The target is a TerB family tellurite resistance protein from an unclassified Thiothrix, possibly a single domain of it.

Target sequence: MGFFDSFRKQQKPEFTCNEDAVITLMVAMGSIDGELDQNELLALVGLARVNTSLNGASLERSFQFAVKYLKANGAAQSAVDAFSYLPGELHATALSFACLVTMADGVVTNEEESKLMELAEVSNLSEAESQAVINTCIAIMKPVA

Starting minibinder sequence: DKYAEDFALALAMSVFYKLSLSGEDGDEESVKKELKKAVEKAIAEFSKQSAAKLKTLKKLFSPEKLKEIKKIVKSIFELQKANQ

Modelled complex:
Amino acid sequence: MGFFDSFRKQQKPEFTCNEDAVITLMVAMGSIDGELDQNELLALVGLARVNTSLNGASLERSFQFAVKYLKANGAAQSAVDAFSYLPGELHATALSFACLVTMADGVVTNEEESKLMELAEVSNLSEAESQAVINTCIAIMKPVA
Amino acid sequence: DKYAEDFALALAMSVFYKLSLSGEDGDEESVKKELKKAVEKAIAEFSKQSAAKLKTLKKLFSPEKLKEIKKIVKSIFELQKANQ
């Protein structure tokens, strides 16, 4: 057993629950092309209220974990790692949260779109299913005024 | 109300995020400085809208609300220290 193996493991936090993975996914997606802005963070908080397992002190803890993960691994890898941790039955939910947080300011960059497509490809969703999720998120975020 | 709570939490998370990514340890002066910048940005954005929204904004940035936001930032940094 090599000394460097232990050293490398110390630099990568490990997910211990689905909440940490979902919040990490959202933080990572919002950080791909820069820093999370206030609109994306407000969307993250609002989405957590929709899903009761992501509220209160758990949200603060999961957010702290997510930022630690992001610092250790970078945004692109953090998004893939977090998504891959989640069980297949949560892939549509996770893809939805990733889409909605990236759309919160009304702009999706090419890199964000590419990462969303990558997540869809590694998911248990068919191409039709993942496209339906993404199209629904686009429709939800269309400005009504 | 719930919007004010969500706004306060999101603002605290933004301050923590920016300081943590910059390698800061969340000392009181850094938190105050970053929170001041975040508040100034929010005021500039809202001042483009209306006097009614500016009145609502003043309630969100009262001295008591800002104290609450700083407490949230500190609690998130305490979680960071506990989790290494």

All structures and changes in binding described here are predictions rather than measurements.

## Round 1: positions 16 and 72

Replacing F with Y at position 16 and I with Y at position 72 is predicted to be a loser for binding. In binder helix 1, Y16 keeps the contacts of F16 with target F63, Q64 and V67, while position 72 still only grazes target E60. Binder N83 loses its hydrogen bond to the backbone of target K68. The added hydroxyls find no partner on the target, and the starting design remains the baseline.

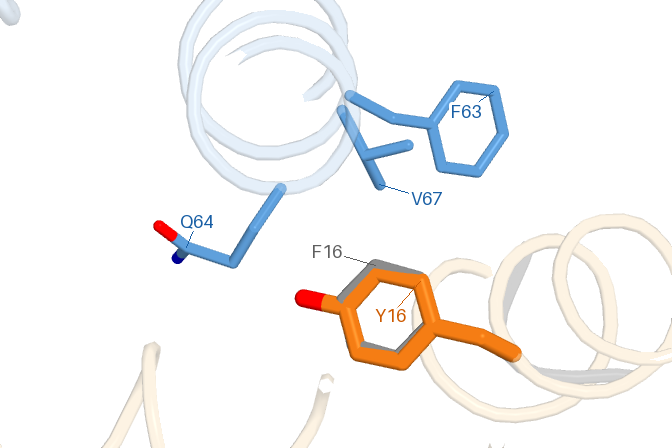
F to Y at position 16 beside target F63, Q64 and V67, with the old side chain gray, the new one orange and target residues blue. These views use one predicted model apiece and draw its polar contacts as dashes; only those that persist from model to model count as bonds in the text.

## Round 2: position 76

I to V at position 76 is expected to weaken binding sharply. In helix 4, I76 rests against target E60 and Q64, whereas the variant cannot be placed reliably on the target. The contacts do not explain so large an effect from removing one carbon.

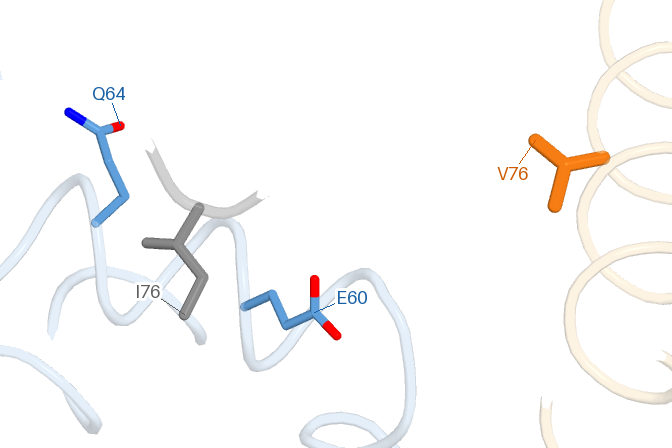
I to V at position 76, overlaid on the earlier pose, with target E60 and Q64.

## Round 3: positions 6 and 11

For this binder, D to Y at position 6 with L to R at position 11 greatly hinders predicted binding. Binder D6 lies against target V45 and forms a salt bridge with R49, and binder L11 brushes target Q38. The variant has no dependable pose. Removing the acid and adding a positive charge could each contribute.

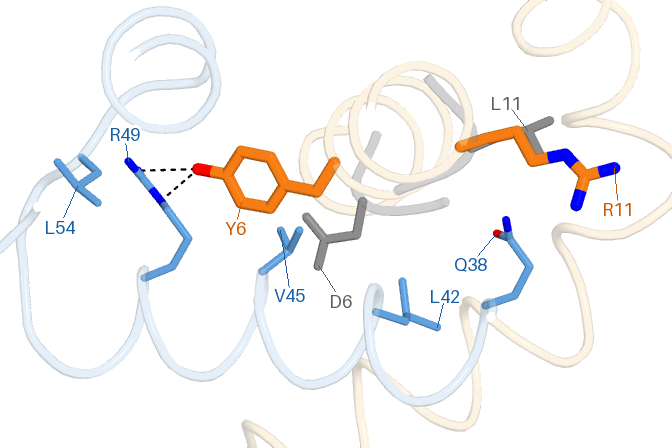
D to Y at position 6 and L to R at position 11, with target Q38, L42, V45, R49 and L54.

## Round 4: positions 11 and 16

L to F at position 11 with F to Q at position 16 is a heavy loser in the predictions. No convincing complex forms. Glutamine is probably a poor substitute for the ring that covers target F63 and V67, although the added bulk near target Q38 may also matter.

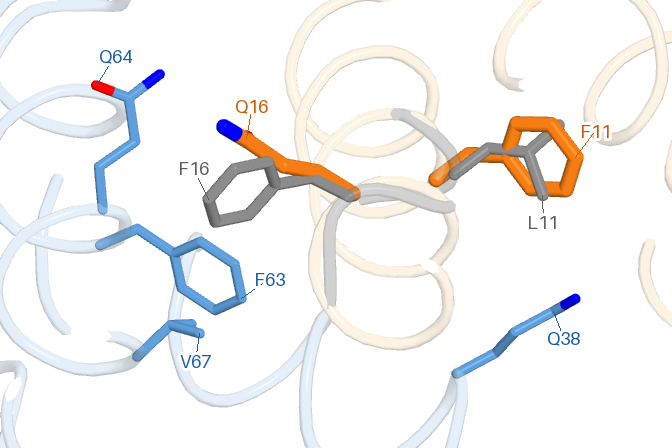
L to F at position 11 and F to Q at position 16, with target Q38, F63, Q64 and V67.

## Round 5: positions 14 and 79

S to H at position 14 with L to E at position 79 is expected to weaken binding. Binder H14 reaches target L41 and hydrogen-bonds to Q38, both of which serine hardly meets. However, binder L79 spans target E60, R61 and Q64, while E79 retains only R61. Lost packing and an acid close to target E60 may outweigh the new bond.

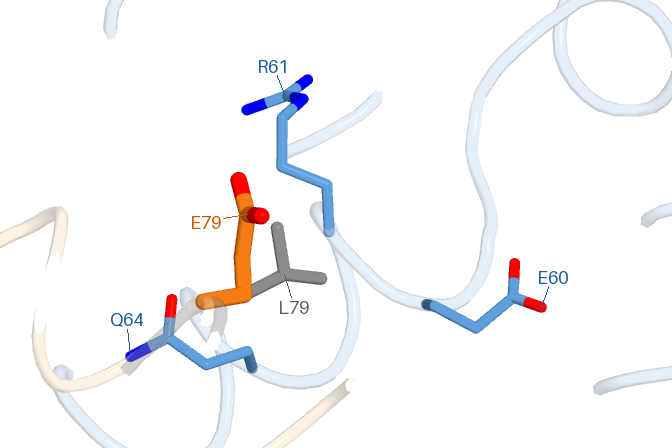
L to E at position 79, with target E60, R61 and Q64.

## Round 6: position 11

L to W at position 11 severely hinders modelled binding. Leucine makes only slight contact with target Q38, yet tryptophan alone leaves the pose uncertain. Together with rounds 3 and 4, this suggests little tolerance for larger side chains here, perhaps because they disturb the binder's own packing.

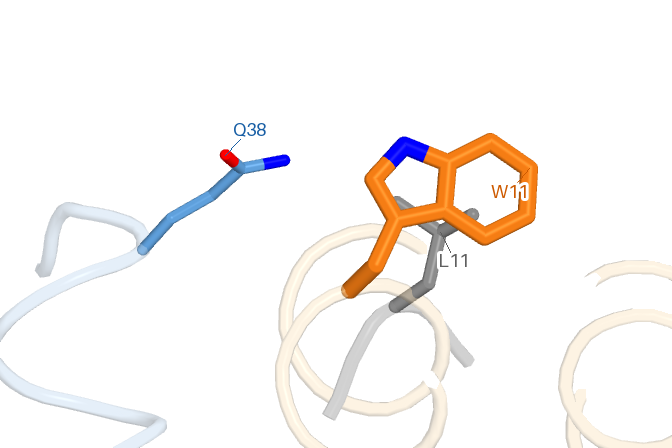
L to W at position 11, with target Q38.

## Round 7: positions 16 and 79

The predictions make F to M at position 16 with L to N at position 79 a major loser. The variant finds no reliable placement. It gives up both the ring against target F63 and V67 and the leucine along target E60, R61 and Q64, so reduced nonpolar packing at either site is a plausible cause.

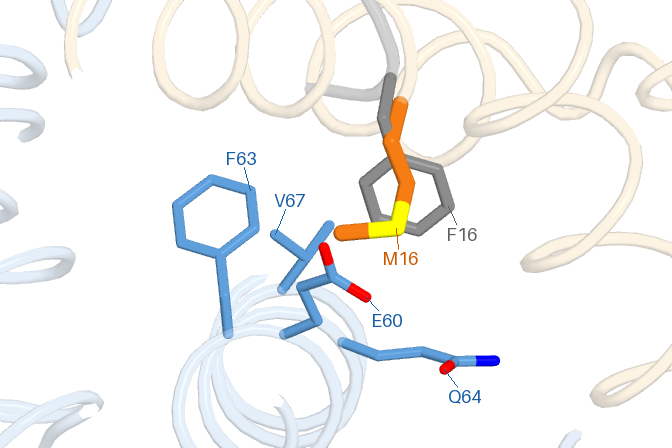
F to M at position 16, with target E60, F63, Q64 and V67.

## Round 8: position 80

Q to L at position 80 is expected to weaken binding substantially. Leucine keeps the contact with target Q64 and adds K68. Elsewhere on helix 4, binder S75 loses its hydrogen bond to target E60, and binder L79 loses contact with the same residue. The local gain may come at the cost of shifting the helix.

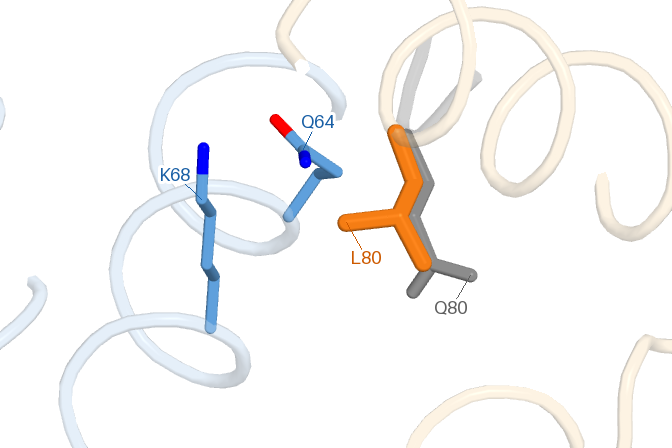
Q to L at position 80, with target Q64 and K68.

## Round 9: positions 13 and 46

For this binder, M to F at position 13 with F to Y at position 46 helps predicted binding. Binder M13 contacts target L41, V45 and F63; F13 gives up L41 but adds L59 and E60. In helix 2, Y46 grazes target N39, where F46 has no consistent contact. The ring at 13 plausibly fills this largely hydrophobic patch better, though neither replacement is tested alone. Both enter the baseline.

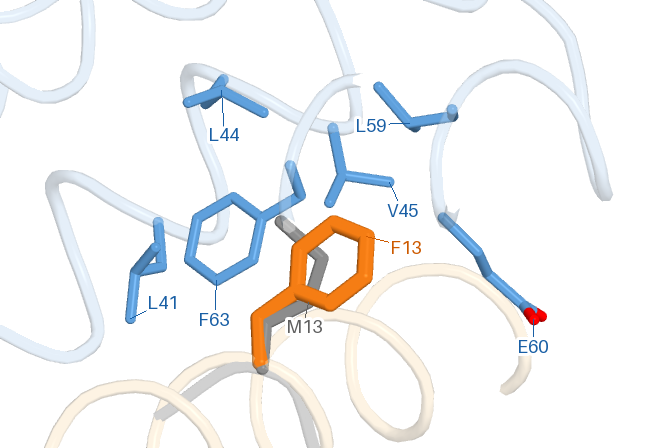
M to F at position 13, with target L41, L44, V45, L59, E60 and F63.

## Round 10: positions 17 and 18

Y to I at position 17 with K to Y at position 18 is predicted to be a severe loser. Binder Y17 lies against target E35, L36, F63 and L70 and hydrogen-bonds to S31 and the L36 backbone. Binder K18 forms a salt bridge with target E35. The new side chains cannot reproduce this polar network, which may be why no trustworthy pose remains.

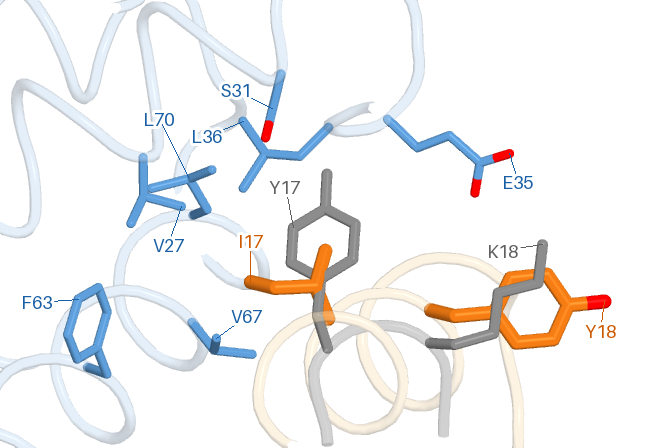
Y to I at position 17 and K to Y at position 18, with target V27, S31, E35, L36, F63, V67 and L70.

## Round 11: positions 9 and 16

L to Y at position 9 with F to Q at position 16 is expected to weaken binding greatly. Binder Y9 keeps target V45 and adds a hydrogen bond to E60, but binder Q16 retains only target F63, losing Q64 and V67. Helix 4 also loses contacts with target R61 and K68. As in round 4, removal of the ring at 16 is a likely contributor.

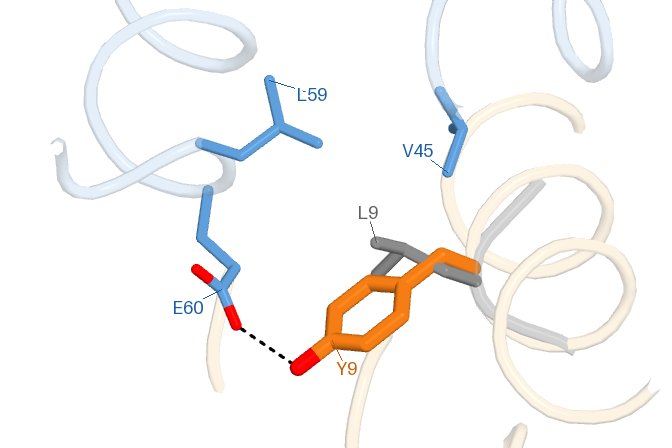
L to Y at position 9, with target V45, L59 and E60.

## Round 12: position 7

F to V at position 7 is roughly binding-neutral in the model. Binder F7 skims target Q38 and L42, while V7 settles against L42. Binder A38 gains a backbone hydrogen bond with target Q38, and binder E5 loses a salt bridge with target R49. These changes may offset each other, and the baseline keeps F7.

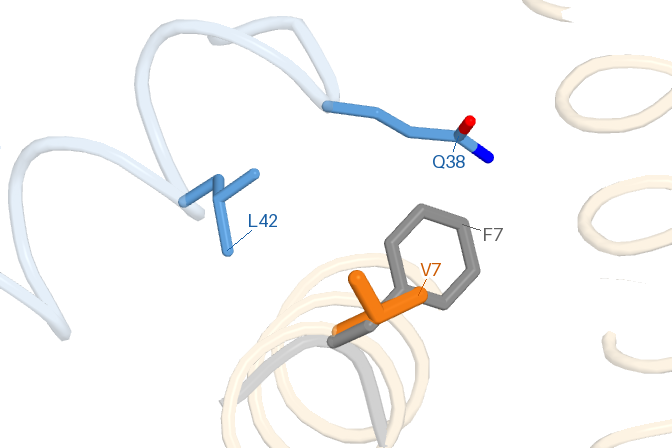
F to V at position 7, with target Q38 and L42.

## Round 13: positions 45 and 76

E to L at position 45 with I to T at position 76 is a predicted winner. Binder L45 lightly touches target Q38 and N39, where glutamate makes no lasting contact. Binder T76 keeps target Q64 but loses E60. Binder L21 gains target V67, while binder N83 loses its hydrogen bond to target Q64. Given the result with similarly sized valine, threonine's polarity may suit this site, or L45 may supply the gain. Both replacements are carried forward.

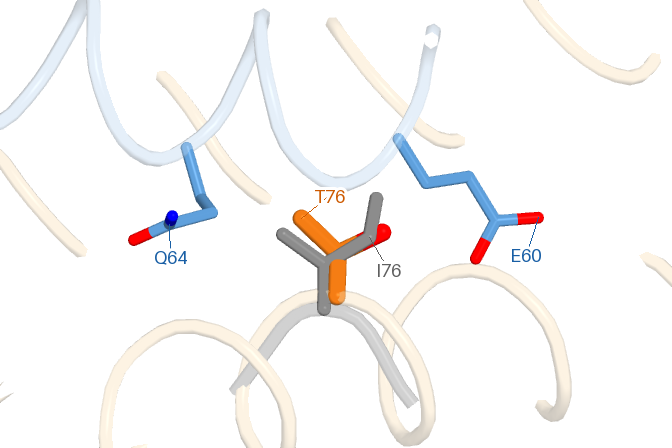
I to T at position 76, with target E60 and Q64.

## Round 14: position 9

L to M at position 9 is expected to improve binding. Methionine preserves the contact with target V45 and extends to E60, probably because its unbranched chain reaches farther. Tyrosine also reaches target E60 in round 11, but the accompanying replacement obscures its effect. M9 joins the baseline.

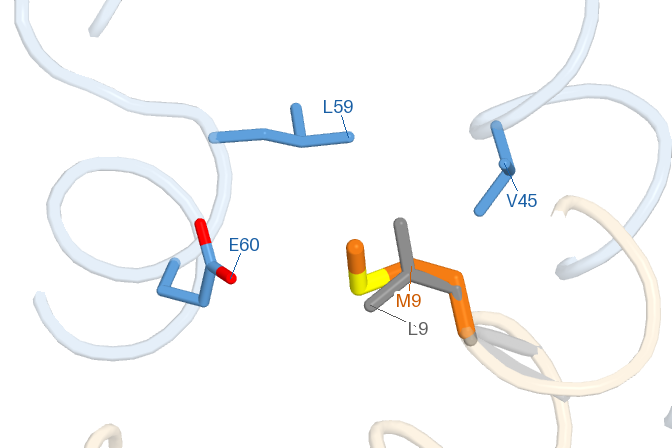
L to M at position 9, with target V45, L59 and E60.

## Round 15: positions 2 and 36

For this binder, K to Q at position 2 with K to E at position 36 hinders predicted binding. Binder Q2 lies against target R49 as lysine does, and binder position 36 makes no regular target contact in either form. Binder Y46 even gains a hydrogen bond to target N39. The contacts do not account for the decline.

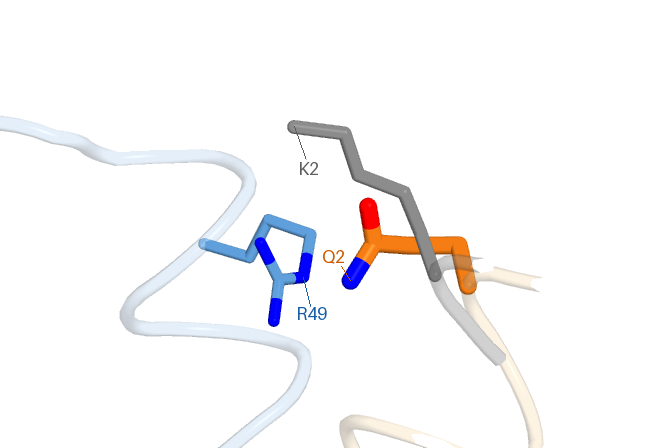
K to Q at position 2, with target R49.

## Round 16: positions 2 and 53

K to Q at position 2 with K to Y at position 53 is computed to be a heavy loser. Binder K53, in helix 3, hydrogen-bonds to target N39, and the variant has no credible pose. Because Q2 is compatible with a pose in round 15, losing K53 is the likelier cause.

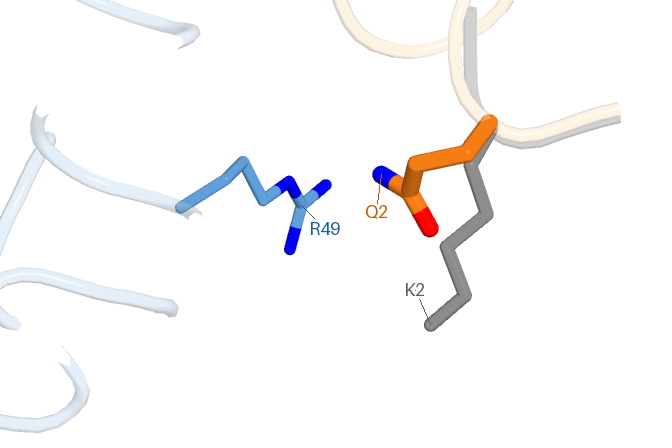
K to Q at position 2, with target R49.

## Round 17: positions 14 and 21

S to L at position 14 with L to W at position 21 is expected to weaken binding markedly. Binder L14 meets target L41, while binder W21 keeps target L70 and K71 but loses V67. Contacts shift along helix 1: binder Y17 loses its hydrogen bond to target S31, and binder M9 loses target E60. The added bulk may displace the helix.

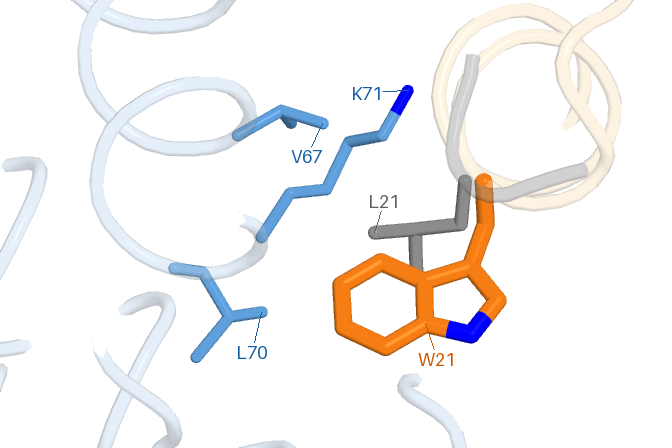
L to W at position 21, with target V67, L70 and K71.

## Round 18: positions 13 and 79

F to I at position 13 with L to I at position 79 strongly hinders predicted binding. Binder F13 covers target V45, L59, E60 and F63, and binder L79 rests along target E60 and R61. The variant cannot be positioned with confidence. Isoleucine branches close to the backbone and may fit either site poorly.

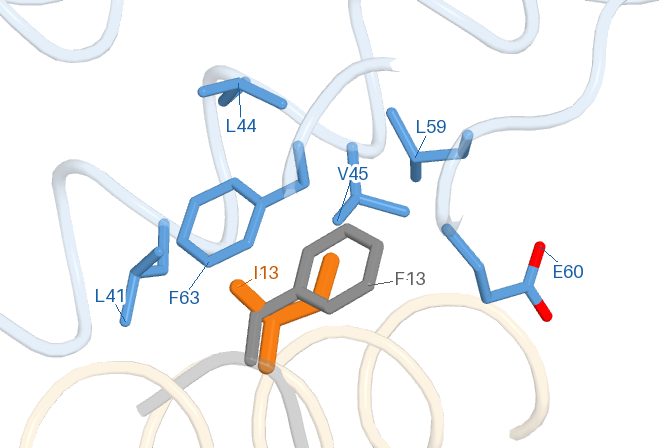
F to I at position 13, with target L41, L44, V45, L59, E60 and F63.

## Final design and target preferences

The best design is the baseline from round 14, carrying M9, F13, L45, Y46 and T76. Its modelled interface is confident, and its predicted binding is far better than that of the starting design.

Final sequence: DKYAEDFAMALAFSVFYKLSLSGEDGDEESVKKELKKAVEKAIALYSKQSAAKLKTLKKLFSPEKLKEIKKIVKSTFELQKANQ

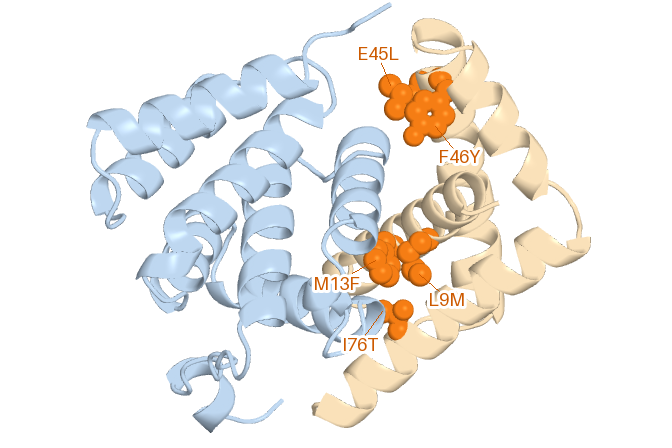
The final complex, with the target pale blue, the binder pale orange and side chains that differ from the start as orange spheres.

The predictions favor a nonpolar face on binder helix 1: flexible M9 against target V45 and E60, aromatic F13 and F16 around target F63, and L21 against target V67, L70 and K71. Binder Y17 combines ring packing with hydrogen bonds to target S31 and the L36 backbone. Complementary polar groups flank this face, with binder D6 paired to target R49, binder K18 to target E35, and binder Q49 and K53 to target N39. On helix 4, the favored combination is small, polar T76 and Q80 against target Q64, with L79 along target E60 and R61.

The clearest replacements to avoid, each tested alone, are W at 11, V at 76 and L at 80. Paired replacements also argue, less directly, against removing the rings at 13, 16 and 17, the leucine at 79 or the charged partners, and against enlarging positions 14 and 21. A new contact is not enough for better predicted binding, particularly when established contacts elsewhere are lost.